Side-chain swaps in a nanobody against a bacterial putative inner membrane protein

The target was a putative inner membrane protein from bacteria. Its site comprised largely hydrophobic strands, an adjoining loop and flanking helices rich in charged residues.

Target sequence: MTTPCFRYQWDAAKALANRRKHGVSFDVAVGVFRDPLALTIADPAHSETEERWITLGVVPETGLLVVVHTWAEWSENEIDVRMISARRASRREQRDYEGGDL

Starting nanobody: QVQLQESGGGLVQPGGSLRLSCAASGFISSGDALSWVRQAPGEGREWVSSISYGTGRKFYAKSVKGRFTIARDNVKNTLYLLMDSLKSDDTAVYYCAKISTEDDELHFSWGQGTQVTVSS

Folding the sequences together gives this model.
Amino acid sequence: MTTPCFRYQWDAAKALANRRKHGVSFDVAVGVFRDPLALTIADPAHSETEERWITLGVVPETGLLVVVHTWAEWSENEIDVRMISARRASRREQRDYEGGDL
Amino acid sequence: QVQLQESGGGLVQPGGSLRLSCAASGFISSGDALSWVRQAPGEGREWVSSISYGTGRKFYAKSVKGRFTIARDNVKNTLYLLMDSLKSDDTAVYYCAKISTEDDELHFSWGQGTQVTVSS
């Protein structure tokens, strides 16, 4: 049994719209949370009514993704994540992400 | 383009305190975030804290909440991280970052980093 326990959820219509617009399914995008090098940061521009977060992480066979989501801790070791959008990082974003160490 | 320069790192004993500073030059939009991100040896980057430039709303990673305080001085264009109750797990290079979402792209501007070492 894995601890912590993650629950991923999303609006099915929004998931379909995201797939059409960005070519990324939310089922694939949740893989960013398994990337040990993922970077999760607060999204202050969109956190007025709920906490929104941005996670940058690599998913095998897909590449670097930019995922916007919520993050709610309901109990010790239980985390609810609602997926809002997911897309592949642009080449500019990839360079900025990688070049930040140089 | 913004340039960021961190300072205030050093060697401190467990339970001690430090204040990090990040001097920013150049343009920062009201929609941008200023952040502290740290990287321990052999580890990935870990987000520590952010502050909205426009609203001043503050965010903290769970690992530092209650011990660290982020603040800004708009007159000096300086970001601070006040670190109290330091633990050995806080040992890392601390980076100041500006994060912009202009044109629906994330753009990171990073400082050079300042070393914090918590050791007896």

All structures and outcomes here were computed, so every statement about binding is a prediction rather than a measurement. Numbering runs sequentially along each chain, not by an antibody scheme. Swaps were always in the binder, and each variant was built on and compared with the best design so far.

The first swap, Arg57→Ser in CDR2, replaced a residue that hydrogen-bonded to the backbone of target Ser47. It was predicted to be harmless but no help, and was not kept. The pose shifted and the serine found no lasting partner, suggesting that the bond was dispensable.

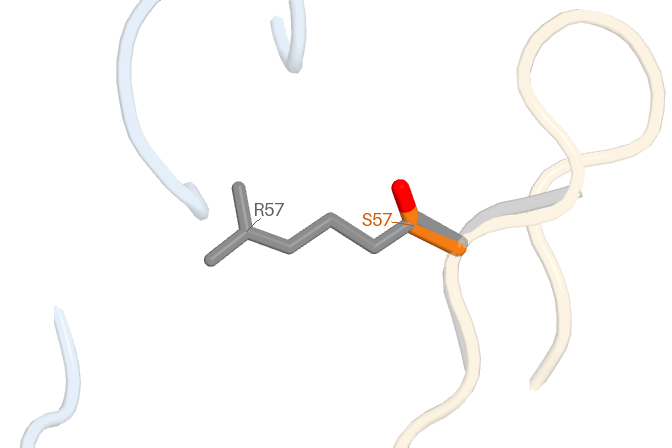
Arg57→Ser, with the old binder laid onto the new pose and no target residue near enough to draw; close-ups show old side chains gray, new ones orange and target residues blue. Here and below, any dashes link polar atoms that lie close in one sampled model; the discussion ignores those that don't recur across predictions.

In CDR3, Ile99→Val shortened a side chain resting on target Ile41. The calculation was indifferent, and isoleucine stayed. Valine still reached Ile41, so the extra carbon apparently mattered little.

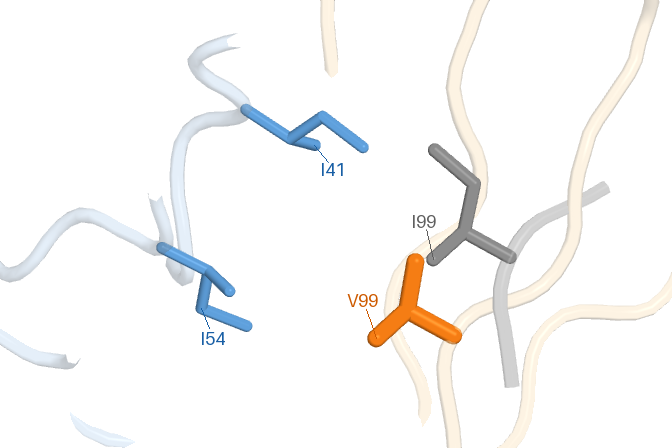
Ile99→Val with target Ile41 and Ile54.

Phe59→Arg replaced a CDR2 ring lying against target Ala42, Pro44 and Ser47. This was predicted to stabilize the complex and was carried forward. Arginine retained only Ala42, but binder Ser50 and framework Arg45 gained hydrogen bonds to the backbones of target Ala42 and Asp96, respectively. Removing the ring may have let CDR2 settle against the strand.

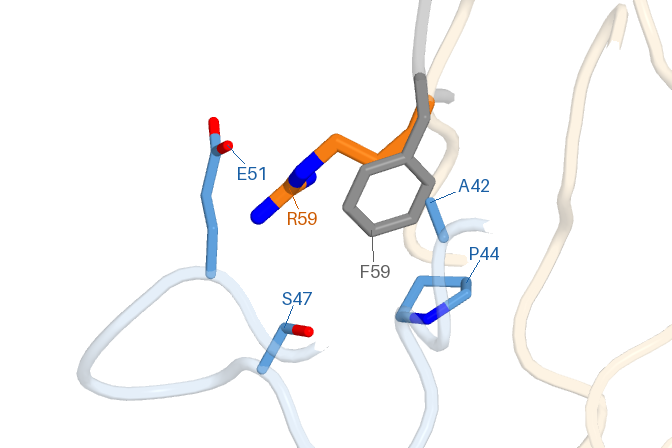
Phe59→Arg with target Ala42, Pro44, Ser47 and Glu51.

The next variant combined Gly31→Ile in CDR1, Arg59→Tyr, and Thr101→Asn in CDR3. The arginine had touched target Ala42, while the other two only grazed the loop around His46. The set was expected to hurt and was dropped. Tyrosine reached target Ala42, Glu51 and Trp53, but binder Ser50 lost its hold on Ala42. That fitted a cost for rings at position 59, though the swap was not isolated.

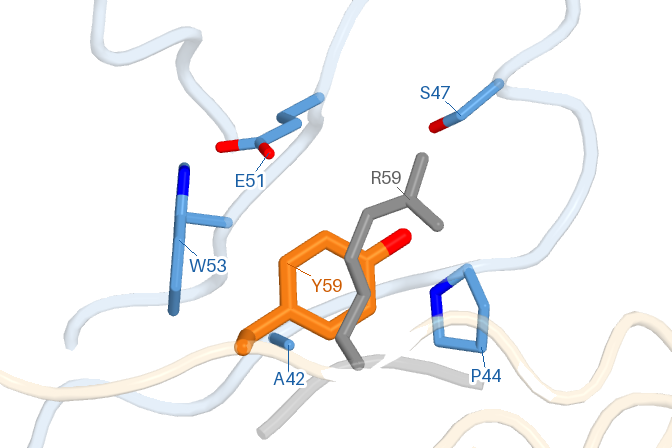
Arg59→Tyr with target Ala42, Pro44, Ser47, Glu51 and Trp53.

Lys58→Thr altered a CDR2 residue with no consistent target contact. It was predicted to be neutral and was not adopted. Threonine found no partner either, which probably explains why.

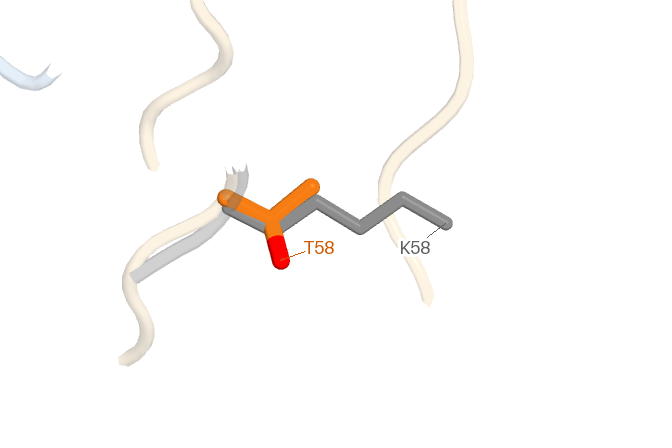
Lys58→Thr, with no target residue near enough to draw.

Asp32→Asn, Ser50→Asn and Ser52→Tyr came together. In CDR1, Asp32 had brushed target Ala45; in CDR2, Ser50 had bonded to the backbone of target Ala42 and touched Pro44, while Ser52 lay against target Pro44 and Ala45. The calculation strongly disfavored the variant, and it was discarded. No reliable binding pose emerged, so crowding at the two serine positions is only a plausible explanation.

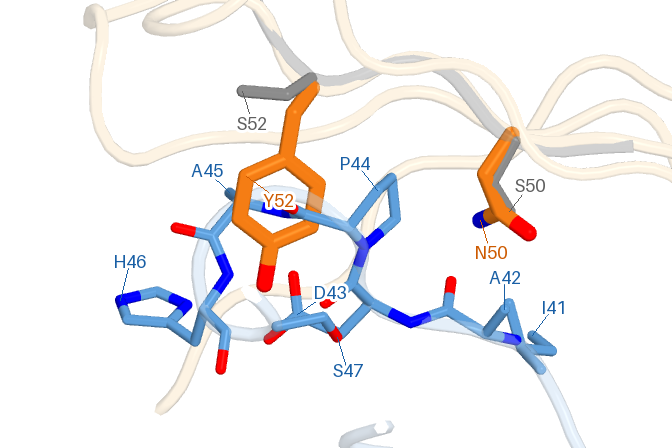
Ser52→Tyr and Ser50→Asn laid onto the earlier pose, with target residues Ile41 through Ser47.

Ser50→Arg was then paired with Arg57→Lys. Both old residues had touched target Pro44, with Ser50 bonding to the target backbone at Ala42 and Arg57 now at Pro44. The pair was predicted to be very harmful and was rejected. The binder could not be placed with confidence, perhaps because arginine did not fit the serine's space.

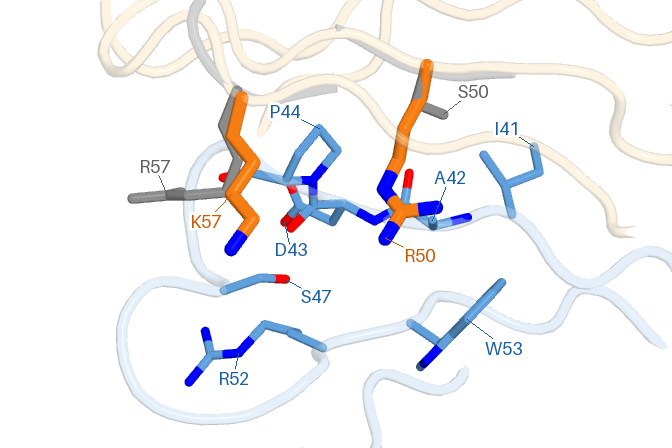
Ser50→Arg and Arg57→Lys laid onto the earlier pose, with target residues including Ala42, Pro44 and Ser47.

Phe108→Gln changed a CDR3 residue that leaned on target Ile54 and Glu93. It was predicted to destabilize the complex severely and was not kept. There was no trustworthy pose to inspect, but a polar amide is probably a poor cover for the hydrophobic strand surface.

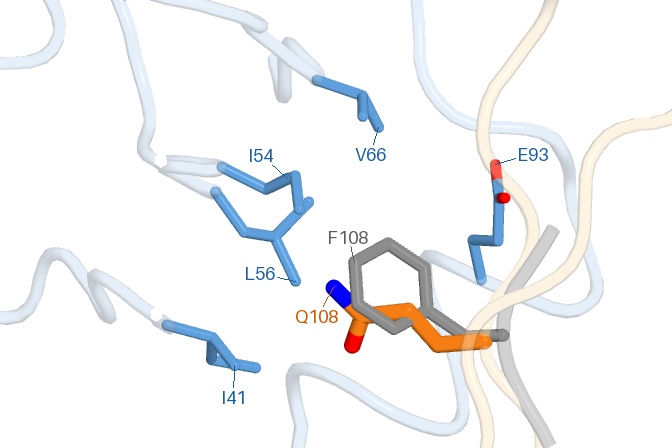
Phe108→Gln laid onto the earlier pose, with target Ile41, Ile54, Leu56, Val66 and Glu93.

Ser50→Leu, Arg57→Tyr and Arg59→Ile changed CDR2 residues that together contacted target Ala42, Pro44 and Glu48. This variant was expected to hurt greatly and was set aside. In a shifted pose, leucine met target Ile41, tyrosine skimmed Glu51, and isoleucine touched Ala42 and Trp53. Leucine cannot supply the serine's side-chain hydrogen bond, one possible cause among the three swaps.

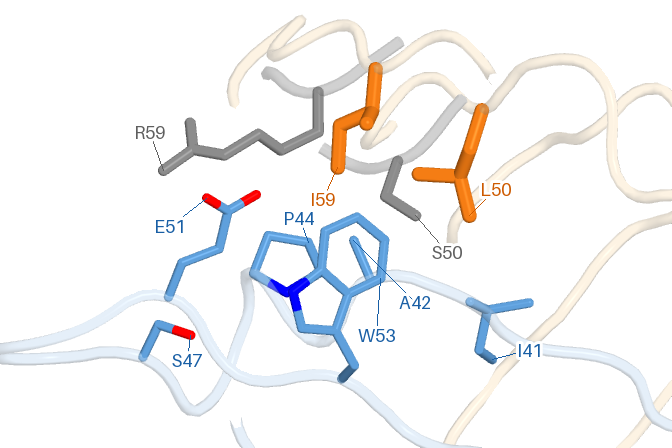
Arg59→Ile and Ser50→Leu with target residues including Ile41, Ala42 and Trp53.

Ser52→Tyr alone replaced the serine beside target Pro44 and Ala45. The calculation disfavored it, and serine stayed. Tyrosine touched target Asp43 and Pro44 and bonded to the Asp43 backbone, but the pose moved, and binder Ser50 and Arg45 lost their bonds to the target backbone. Making room for the ring apparently cost more than it returned.

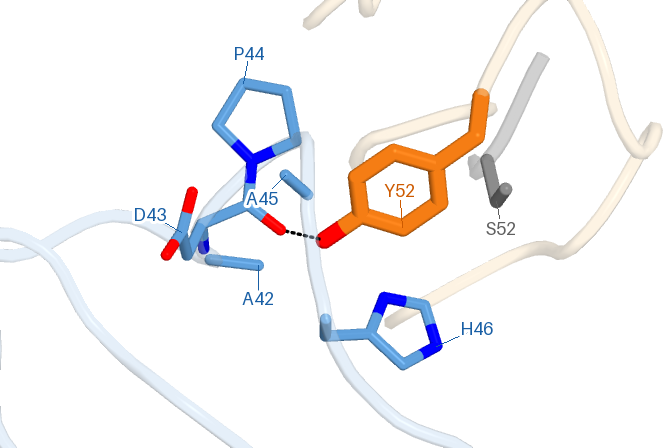
Ser52→Tyr with target residues Ala42 through His46.

Ser52→Arg put a long, charged side chain at the same contact with target Pro44 and Ala45. It was predicted to be highly destabilizing and was discarded. No dependable pose was found; taken with the tyrosine result, this suggested that there was little room against the loop.

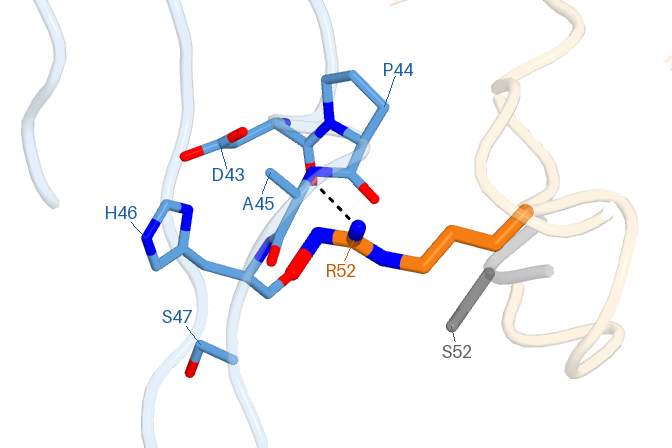
Ser52→Arg laid onto the earlier pose, with target residues Asp43 through Ser47.

In CDR3, Asp104→Gln and His107→Gln replaced residues that only grazed target Lys21 and Glu93, respectively. The pair was predicted to be harmful and was dropped. Gln104 had no stable partner, and Gln107 still just brushed Glu93. These contacts did not explain the result, though losing a negative charge near the lysine may have contributed.

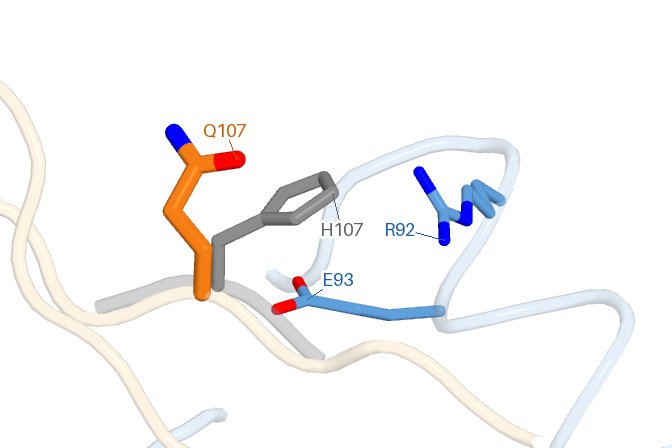
His107→Gln with target Arg92 and Glu93.

Arg57→Lys returned alongside Phe108→Leu. The arginine had contacted target Pro44 and Glu48, and the phenylalanine target Ile54 and Glu93. The calculation favored this variant, which became the best design so far. Lysine touched Pro44 and bonded to the backbone of target Ser47, leucine reached target Leu56, and binder Leu106 picked up target Val68. Leucine may have fitted the hydrophobic patch better, but neither swap can claim the credit alone. The result also pointed to Ser50→Arg as the likelier problem in the earlier lysine variant.

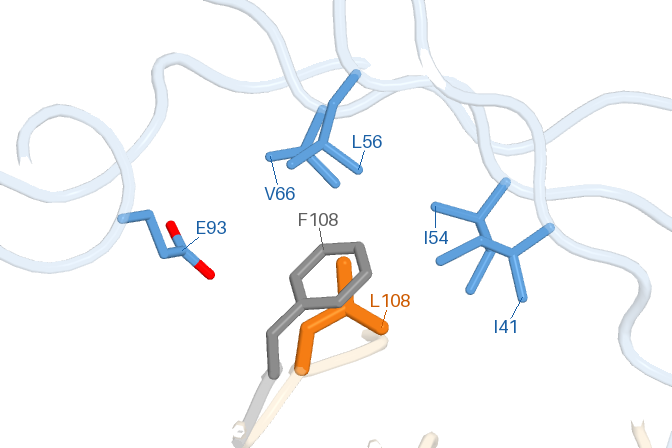
Phe108→Leu with target Ile41, Ile54, Leu56, Val66 and Glu93.

Gly31→Asp, Lys58→Thr and Arg59→Ile followed. The glycine had skimmed target Ala45 and His46, the lysine had no regular partner, and the arginine now touched target Ala42 and formed a salt bridge with Glu51. The set was expected to help, and all three were carried forward. Contacts at binder positions 31 and 58 were unchanged, while isoleucine lay against target Ala42 and Trp53. Nonpolar packing may have outweighed the salt bridge, although the aspartate's charge could also have mattered. Isoleucine had appeared in a strongly disfavored variant too, so any benefit presumably depended on its neighbors.

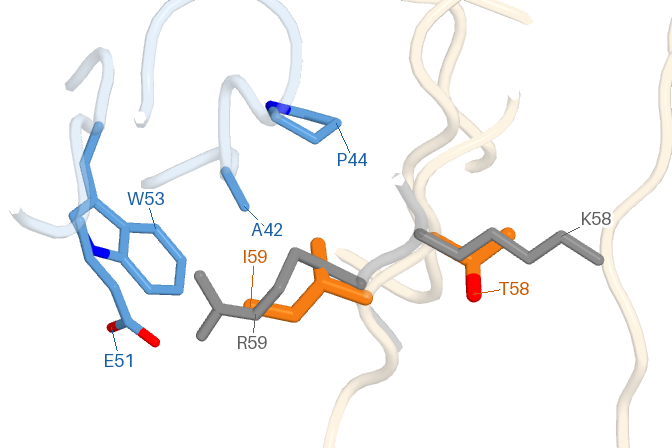
Arg59→Ile and Lys58→Thr with target Ala42, Pro44, Glu51 and Trp53.

Ser35→Leu in CDR1 was combined with Leu106→Tyr in CDR3. The serine had scarcely reached target Ile41 and Ala42; the leucine had touched target Val68 and bonded through its backbone to Arg87. The pair was predicted to make little difference and was not kept. Leu35 met target Ile41, and Tyr106 added hydrogen bonds to target Asp43, His46 and Arg52. However, binder Val37 and Leu108 lost contact with Ile41, so gains and losses may have canceled.

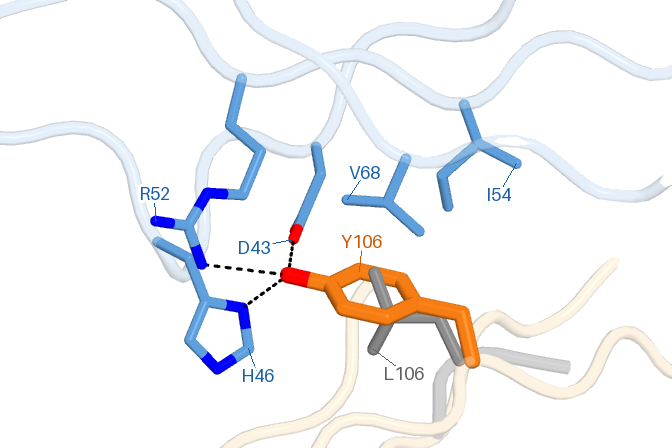
Leu106→Tyr with target Asp43, His46, Arg52, Ile54 and Val68.

Ile59→Phe and Leu108→Met changed two hydrophobic contacts, the first with target Ala42 and Trp53, the second with target Ile41, Ile54 and Leu56. The variant was predicted to destabilize the complex and was rejected. Phenylalanine spread onto target Pro44, Ser47 and Glu51, while methionine lost Ile54 and a backbone hydrogen bond to target Glu93. Either could have been responsible, though the result matched the earlier pattern for rings at position 59.

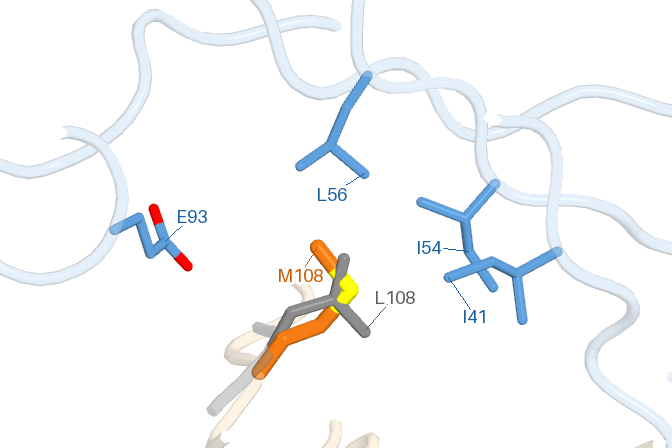
Leu108→Met with target Ile41, Ile54, Leu56 and Glu93.

The best design overall carried Gly31→Asp, Arg57→Lys, Lys58→Thr, Phe59→Ile (by way of arginine) and Phe108→Leu. The calculation favored it over the start by a wide margin, with moderate confidence in the predicted interface.

Final nanobody: QVQLQESGGGLVQPGGSLRLSCAASGFISSDDALSWVRQAPGEGREWVSSISYGTGKTIYAKSVKGRFTIARDNVKNTLYLLMDSLKSDDTAVYYCAKISTEDDELHLSWGQGTQVTVSS

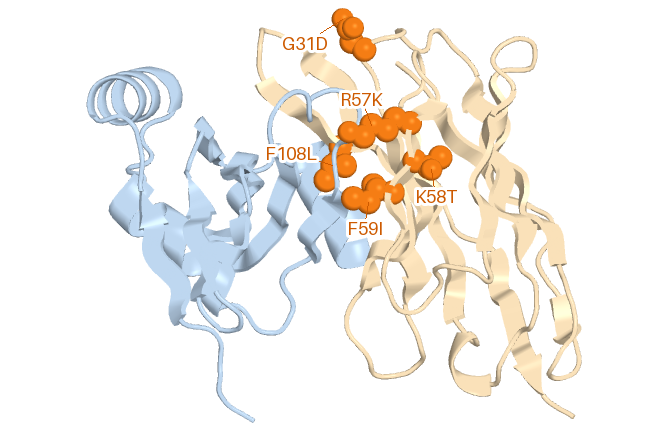
The final complex, with the target pale blue, the binder pale orange and side chains that differ from the start as orange spheres.

Against this target, the predictions favor a CDR2 that fits closely along target Ala42 to Ser47. That means small serines at binder positions 50 and 52, the first bonding to the target backbone, and a non-aromatic residue at 59, such as isoleucine against target Trp53. Binder positions 57 and 58 appear more tolerant. On the target's Leu39, Ile41, Ile54 and Leu56 surface, the predictions favor hydrophobic cover from binder Leu108, supported by framework Val37, Trp47 and Trp110. At the modeled rim, binder Glu105 pairs with target Lys21 and binder His107 bonds to target Arg87, though neither was tested alone. The things to avoid are bulk at binder positions 50 and 52, a polar side chain at 108 and probably a ring at 59, even where a larger residue offers extra contacts.